Nanobody substitutions at an interface with 8-oxo-dGTP diphosphatase

The target is 8-oxo-dGTP diphosphatase from Ruminococcus: MMLSKNHKMVSGRLIKTDKSFADLKLSQKEKISDWLFEEYYSLFKSNGYKYSKDFDDEILSNVYAKIELAEIWLPYGELVKYYYSEKRHYEKRANKLSEL

The starting binder is a nanobody, numbered sequentially along its chain: EVQLVESGGGVVQPGGSLRLSCAASGFTLSSYATYWYRQAAGIERELIASINRAGEAEYVKSVKGRFTISRDNSENTMYLQMNSLRAEDTGLYYCAKARPRPSREPTGPGSFVDYWGQGTLVTVSS

Computed backbone of the complex, before any changes:
Amino acid sequence: MMLSKNHKMVSGRLIKTDKSFADLKLSQKEKISDWLFEEYYSLFKSNGYKYSKDFDDEILSNVYAKIELAEIWLPYGELVKYYYSEKRHYEKRANKLSEL
Amino acid sequence: EVQLVESGGGVVQPGGSLRLSCAASGFTLSSYATYWYRQAAGIERELIASINRAGEAEYVKSVKGRFTISRDNSENTMYLQMNSLRAEDTGLYYCAKARPRPSREPTGPGSFVDYWGQGTLVTVSS
Repeated sequence: MMLSKNHKMVSGRLIKTDKSFADLKLSQKEKISDWLFEEYYSLFKSNGYKYSKDFDDEILSNVYAKIELAEIWLPYGELVKYYYSEKRHYEKRANKLSEL
Repeated sequence: EVQLVESGGGVVQPGGSLRLSCAASGFTLSSYATYWYRQAAGIERELIASINRAGEAEYVKSVKGRFTISRDNSENTMYLQMNSLRAEDTGLYYCAKARPRPSREPTGPGSFVDYWGQGTLVTVSS
């Protein structure tokens, strides 16, 4: 069986291996962004409403498990890039929410 | 040294039940997210259930409502209760531990996994 080097079989589906976050459906992007903030805020809240840099790997691991379980194909590195590009926004949102 | 040892696999008829165990040593199970994966012949491993540090469980759609992940922290053991088994559930079942620090250049499914068990075989035959 010949597969292009940009594709492989994952759970019976042919998936692009070079897929980017931008290639996702809007609904998938929104879902992943919501999951990232939910994990961020959960850890922020449990740590006395304070961010810790040590949370990042836990946030990413927990959200990536949700991505895999939802059968959304995205390379882990793409999730990492997206999270760090949005982290400042999550911090601002978390601080505003905790003031209410 | 870190080890994960799965057990409880076997042959079962459709509609039957099995309980898989994953005994962990070398680390505290509840300090990390942990997972069950399965692998059918010729297919890459598929994440089917996760339990995070807080004990919150998530499932892939095809097993939700039939499978239950749990852990017993006093025995340092994770479980997968599998009910209403179907032929498509046949495969090798692995438990897995999350990395404390995931690889920055992962290449696919399970890229955030630190350690795998050797697997336990589940066969659902009619």

All structures and outcomes here are predicted from models of the binder with its target, not measured.

What happens when binder serine 50, in CDR2, is changed to leucine? The design ranks far worse. Ser50 only grazes target Ala65 and Leu69, and with leucine there the model cannot place the binder reliably. A hydrophobic side chain might seem to suit those neighbours, but there may be too little room for a branched one. The starting design remains the parent sequence.

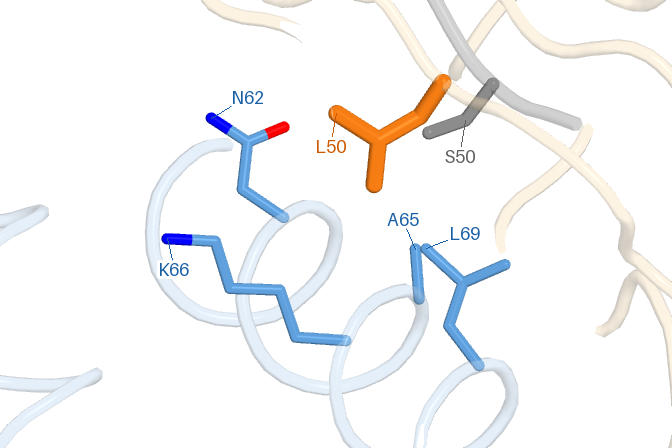
Binder serine 50 to leucine, with the old side chain in gray, the new one in orange, and target Asn62, Ala65, Lys66 and Leu69 in blue. Each close-up shows one of several predicted models, with close polar atoms joined by dashes; the text follows the consensus of the predictions, so the two can differ.

How does the binder fare with phenylalanine 112 to leucine, in CDR3? It ranks higher and becomes the parent sequence. Phe112 rests against target Tyr64, Ala65 and Glu68, while leucine keeps only Tyr64 and Ala65. Binder Pro102 shifts from target Asp57 to Ser61, binder Pro109 leaves target Trp73, and binder Gly110 loses its backbone hydrogen bond to target Glu68. These losses do not explain the gain, though a smaller hydrophobic group may sit more easily against the helix.

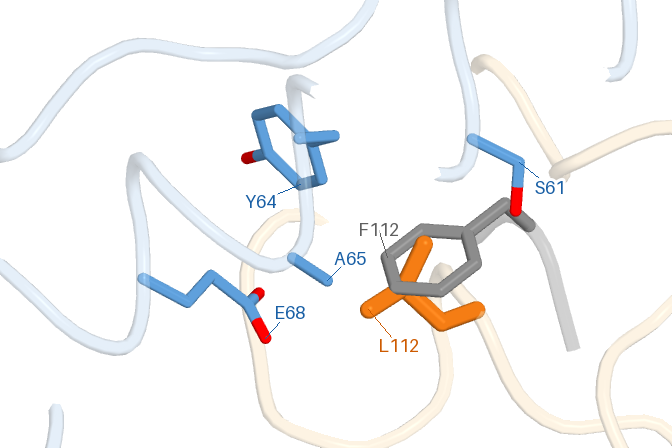
Binder phenylalanine 112 to leucine, beside target Ser61, Tyr64, Ala65 and Glu68.

Does arginine 104 to serine, also in the binder's CDR3, make a difference? The ranking is about the same, so the parent sequence stays. Arg104 lies against target Tyr76, whereas the short serine only brushes Tyr76 and Gly77, and binder Leu112 picks up target Ser61. The arginine's contact appears dispensable.

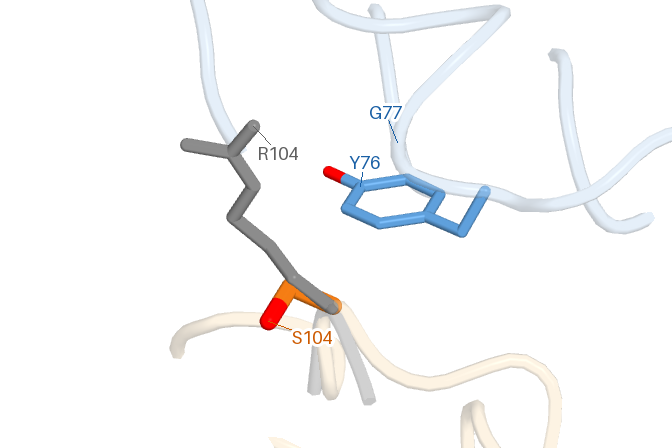
Binder arginine 104 to serine, with target Tyr76 and Gly77.

What about binder proline 100 to histidine, in the same loop? The predicted effect is neutral, and the substitution is not kept. Pro100 hardly reaches target Asp57, and histidine finds no lasting partner, although binder Leu112 again meets target Ser61. Position 100 seems to lie at the margin of the interface.

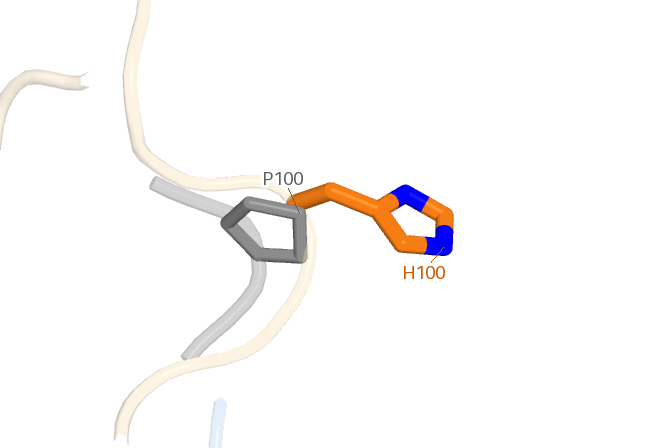
Binder proline 100 to histidine, with no target residue close enough to draw.

What does serine 50 to arginine do in the binder's CDR2? The modelled interaction gets weaker, and serine stays. Where serine only skims the target, arginine hydrogen bonds to target Asn62 and leans on Ala65. Binder Tyr37 and Leu47 gain contact with target Glu68, binder Ser111 meets target Tyr64, and binder Glu56 is no longer near the like charge of target Glu39. All this looks favourable and leaves the decline unexplained. One possibility is that fitting a long, charged group here costs more than its contacts repay.

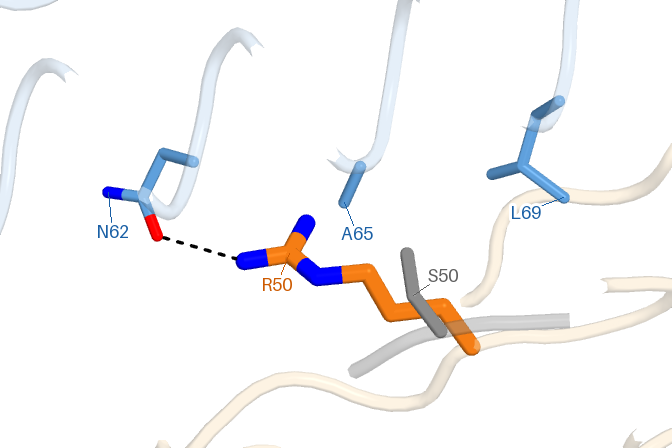
Binder serine 50 to arginine, near target Asn62, Ala65 and Leu69.

What if one trial combines binder serine 50 to asparagine, arginine 53 to serine and proline 100 to glycine? The design is far less likely to bind, by the model, and is set aside. Positions 50 and 100 keep their faint contacts, but serine at 53, in CDR2, cannot replace the arginine's salt bridge to target Glu58. Binder Tyr37 and Leu47 gain contact with target Glu68 without rescuing the design. The missing salt bridge is a plausible cause, but this trial cannot separate the substitutions.

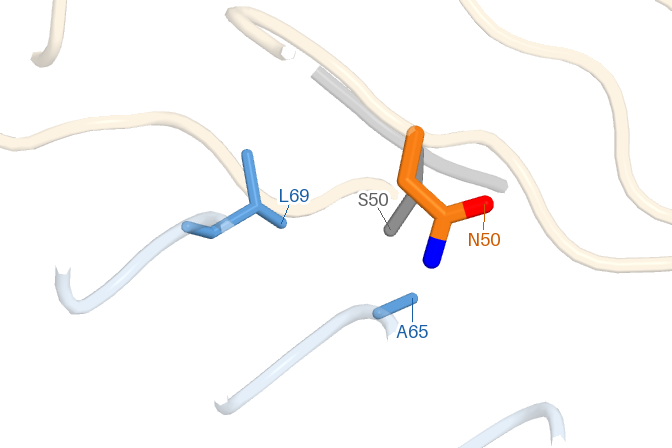
Binder serine 50 to asparagine, with target Ala65 and Leu69.

How do arginine 53 to methionine, proline 100 to asparagine and serine 103 to methionine affect the binder together? It ranks far lower, and the parent sequence is unchanged. Beforehand, Arg53 pairs with target Glu58, while Pro100 and Ser103 merely graze target Asp57 and Tyr76, respectively. Afterwards, no dependable bound arrangement emerges. Methionine offers much of arginine's length without its charge, so suspicion again falls on the salt bridge, though the other substitutions may contribute.

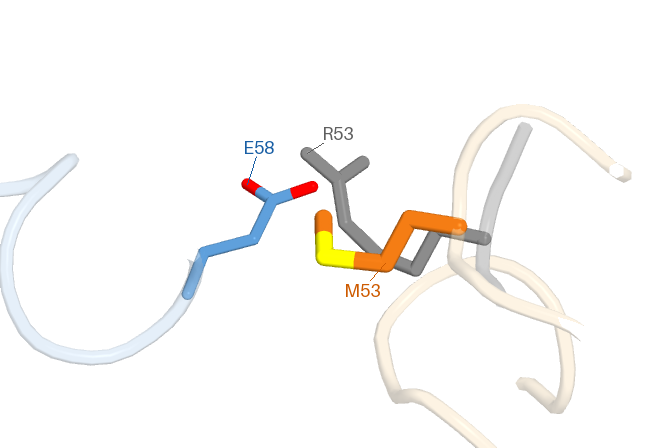
Binder arginine 53 to methionine, with target Glu58.

What follows from asparagine 52 to threonine, in the binder's CDR2? The predicted effect is positive, and Thr52 joins Leu112 in the parent sequence. Asn52 makes only glancing contact with target Glu39 and Asn62, whereas threonine settles against Asn62, with no changes elsewhere. Its compact, branched side chain probably fits this part of the helix surface more closely.

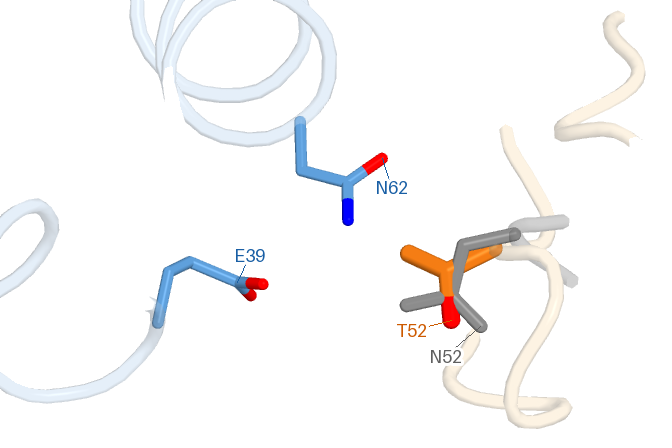
Binder asparagine 52 to threonine, near target Glu39 and Asn62.

Does the binder respond to proline 100 to lysine? It ranks about level with the parent sequence, which keeps proline. Lysine could in principle pair with target Asp57, which the proline just reaches. In the model, however, it only brushes Asp57 and Ser61 of the target and forms no salt bridge.

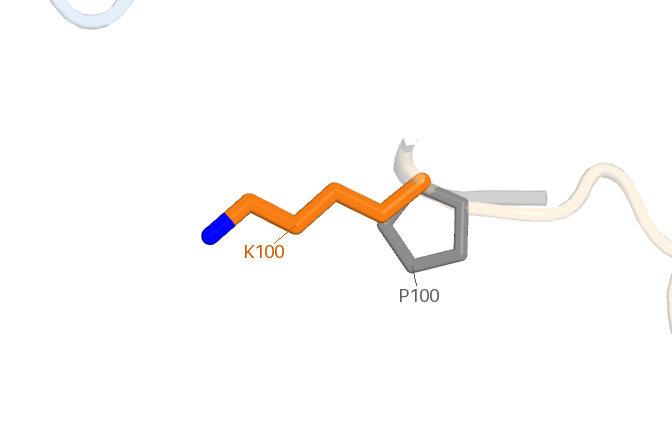
Binder proline 100 to lysine, with no target residue near enough to show.

What comes of combining binder alanine 33 to leucine in CDR1, glutamate 58 to asparagine in CDR2 and serine 103 to tyrosine in CDR3? The modelled interaction gets stronger, and all three enter the parent sequence. Ala33 scarcely reaches target Asn62, while the longer leucine rests on target Ser61. Binder position 58 lies against target Lys66 both before and after, and position 103 stays at the fringe of target Tyr76.

Elsewhere, binder Leu47 gains target Glu68, and binder Pro106 and Leu112 gain target Tyr76. Binder Arg101, Pro102 and Leu112 give up target Asp57, Ser61 and Ala65, respectively. Leu33 may fill space that alanine leaves empty, but no single substitution can be credited from this trial.

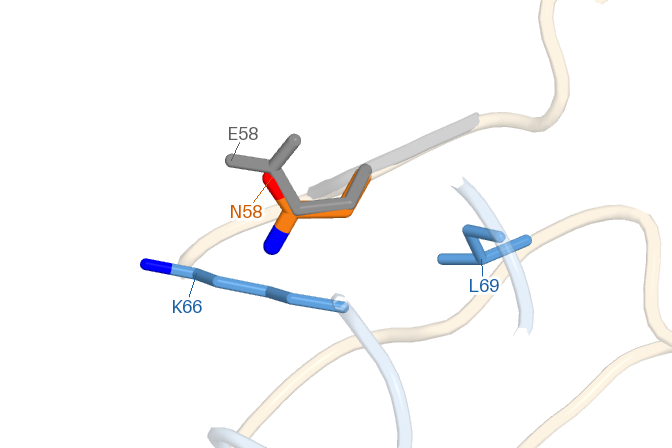
Binder glutamate 58 to asparagine, beside target Lys66 and Leu69.

How does binder proline 100 to lysine behave in this new parent sequence? The predicted effect is again neutral, and proline stays. Both residues make only faint contact with target Asp57, and an added contact between binder Leu112 and target Ser61 brings no evident benefit. Placing a positive charge in the general area of an acidic residue is apparently not enough.

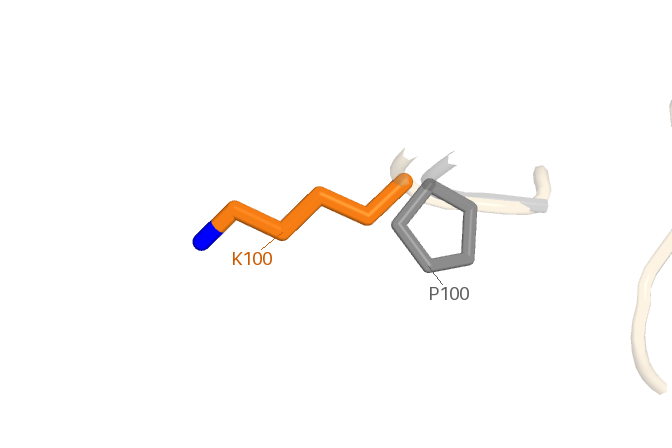
Binder proline 100 to lysine, with no target residue within drawing range.

What is the effect of tyrosine 35 to leucine, in the binder's CDR1? The design is about as likely to bind, by the model, and the substitution is not carried forward. Either side chain only skims target Ala65, while binder Leu112 trades target Tyr76 for Ser61 and Ala65. The aromatic ring at 35 seems to supply little that leucine cannot.

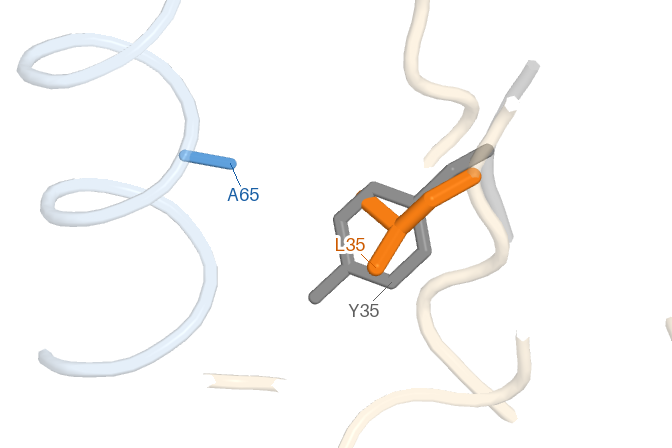
Binder tyrosine 35 to leucine, with target Ala65.

Where does the binder land with threonine 52 to serine, arginine 53 to asparagine and proline 102 to asparagine? It ranks far worse, and none of these is kept. In the parent sequence, Thr52 sits against target Asn62, Arg53 forms the salt bridge with target Glu58, and Pro102 lies on target Asp57 and Tyr76. The variant has no trustworthy placement on the target. It loses a methyl group, a positive charge and a loop-stiffening ring at once, and any of them could matter.

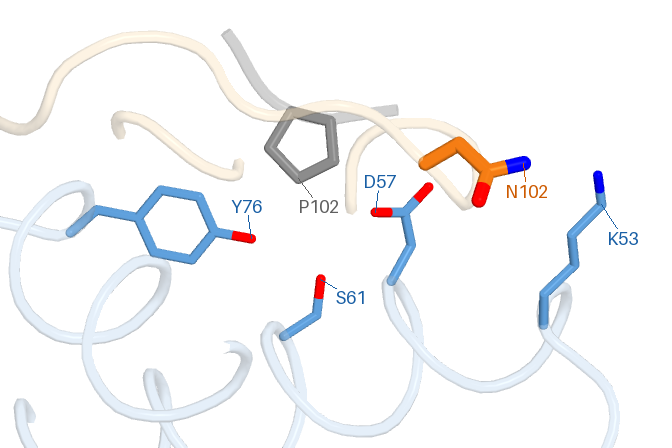
Binder proline 102 to asparagine, overlaid on the parent sequence's pose, with target Lys53, Asp57, Ser61 and Tyr76.

What happens on changing binder tyrosine 103 to serine, its original residue? The ranking holds steady, and the parent sequence keeps tyrosine. Both residues only graze target Tyr76. Because this trial undoes just one of the three substitutions adopted together, it suggests that their gain comes from binder Leu33, Asn58 or both.

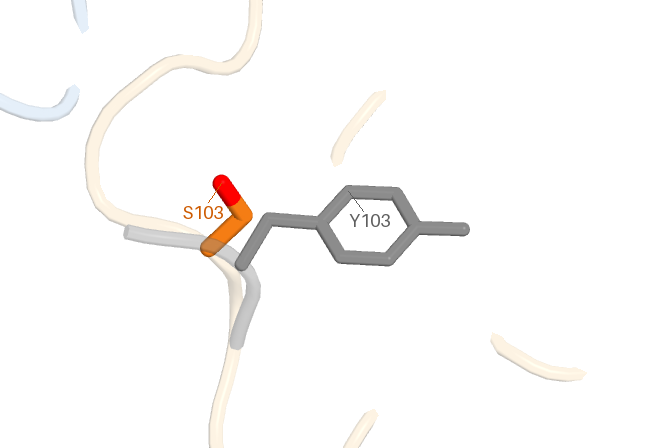
Binder tyrosine 103 to serine, with no target residue close enough to draw.

And what of binder tyrosine 103 to arginine? The modelled interaction is essentially unchanged, so tyrosine remains. Arginine makes the same marginal contact with target Tyr76. With small, aromatic and charged side chains all ranking alike, this position probably contributes little to the interface.

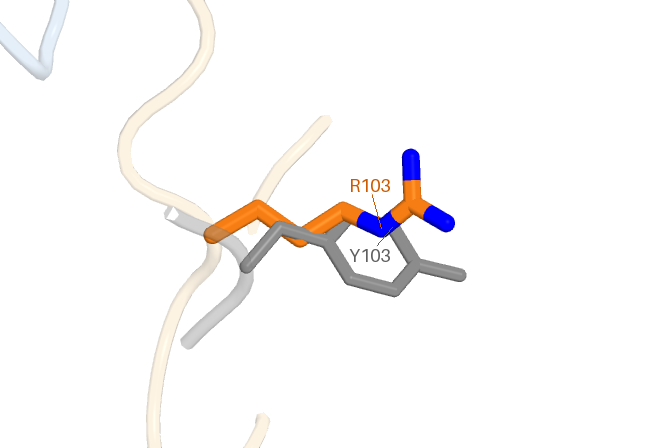
Binder tyrosine 103 to arginine, with no target residue near enough to show.

How does threonine 52 to leucine play out in the binder's CDR2? The predicted effect is strongly negative, and threonine is retained. Thr52 fits against target Asn62, but with leucine the model reaches no convincing complex. Since threonine also outranks asparagine, the site may favour a short side chain over one that branches farther from the backbone. Losing the hydroxyl in polar surroundings could add to the cost.

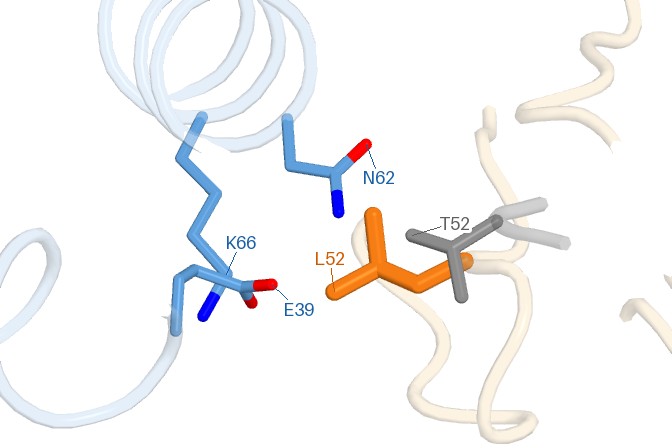
Binder threonine 52 to leucine, among target Glu39, Asn62 and Lys66.

What does binder asparagine 58 to lysine bring? The design ranks far lower, and asparagine stays. Asn58 lies against target Lys66, whereas the lysine variant cannot be positioned with any certainty. Repulsion between the two lysines is a reasonable inference, given that both negative glutamate and neutral asparagine are accommodated at this binder position.

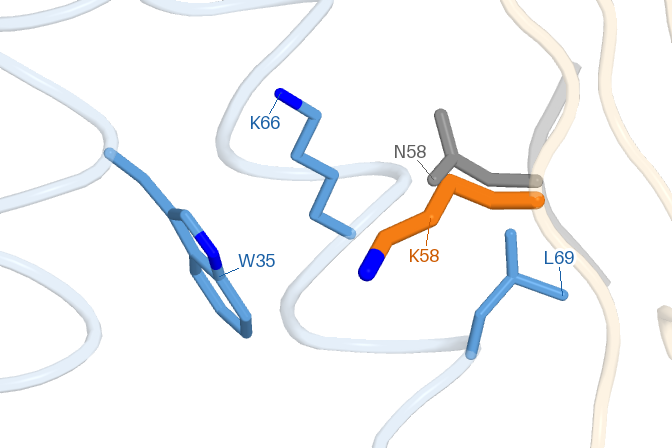
Binder asparagine 58 to lysine, with target Trp35, Lys66 and Leu69.

Does glycine 110 to tyrosine, in the binder's CDR3, alter the prediction? It ranks much the same, and the parent sequence keeps glycine. Gly110 by now only brushes target Glu68, and tyrosine makes no consistent contact with the target. The large ring presumably finds room away from the interface.

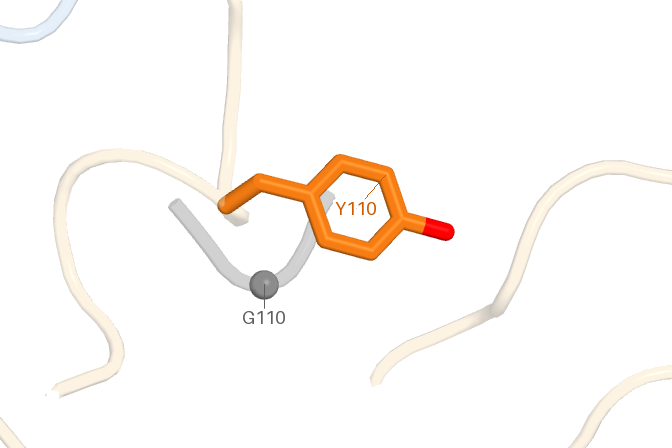
Binder glycine 110 to tyrosine, with no target residue within drawing range.

The best design overall carries alanine 33 to leucine, asparagine 52 to threonine, glutamate 58 to asparagine, serine 103 to tyrosine and phenylalanine 112 to leucine. It ranks far better than the starting design, and its interface is predicted with confidence.

Its sequence is: EVQLVESGGGVVQPGGSLRLSCAASGFTLSSYLTYWYRQAAGIERELIASITRAGEANYVKSVKGRFTISRDNSENTMYLQMNSLRAEDTGLYYCAKARPRPYREPTGPGSLVDYWGQGTLVTVSS

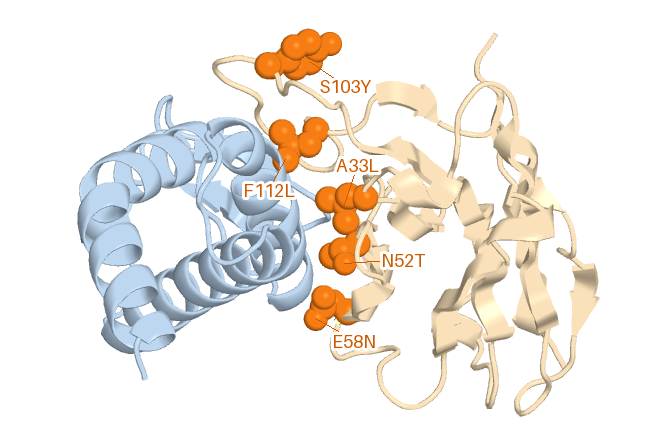
The whole final complex, with the target in pale blue, the binder in pale orange and the side chains that differ from the start as orange spheres.

Against this target, the predictions favour a binder that fits closely along the helix carrying Asp57 through Leu69. In CDR2, that means a small serine at 50, a compact threonine at 52 against target Asn62, and arginine at 53 paired with target Glu58. Every design lacking that arginine ranks far lower, although it is never replaced alone. Leucine at 33 on target Ser61 and asparagine at 58 on target Lys66 are favoured as a pair, with their separate shares unknown. In CDR3, leucine is preferred to phenylalanine at 112, beside target Tyr64 and Tyr76, while binder Pro102 and Pro106 also cover target Tyr76.

The binder's framework supplies further modelled contacts that these trials leave untested. Tyr37 hydrogen bonds to target Glu68, Leu47 and Val60 flank target Leu69, and Ile43 and Glu44 meet target Ser11 and Val10. Also untested is binder Glu56 in CDR2, which forms a salt bridge with target Lys66 while lying near the like charge of target Glu39.

The predictions argue against bulky side chains at binder position 50, leucine at 52 and lysine at 58, and they suggest caution about removing the positive charge at 53. They are largely indifferent to the single substitutions tried at 35, 100, 103, 104 and 110. What they appear to reward is side chains whose size and charge match the target helix, more than added contacts alone.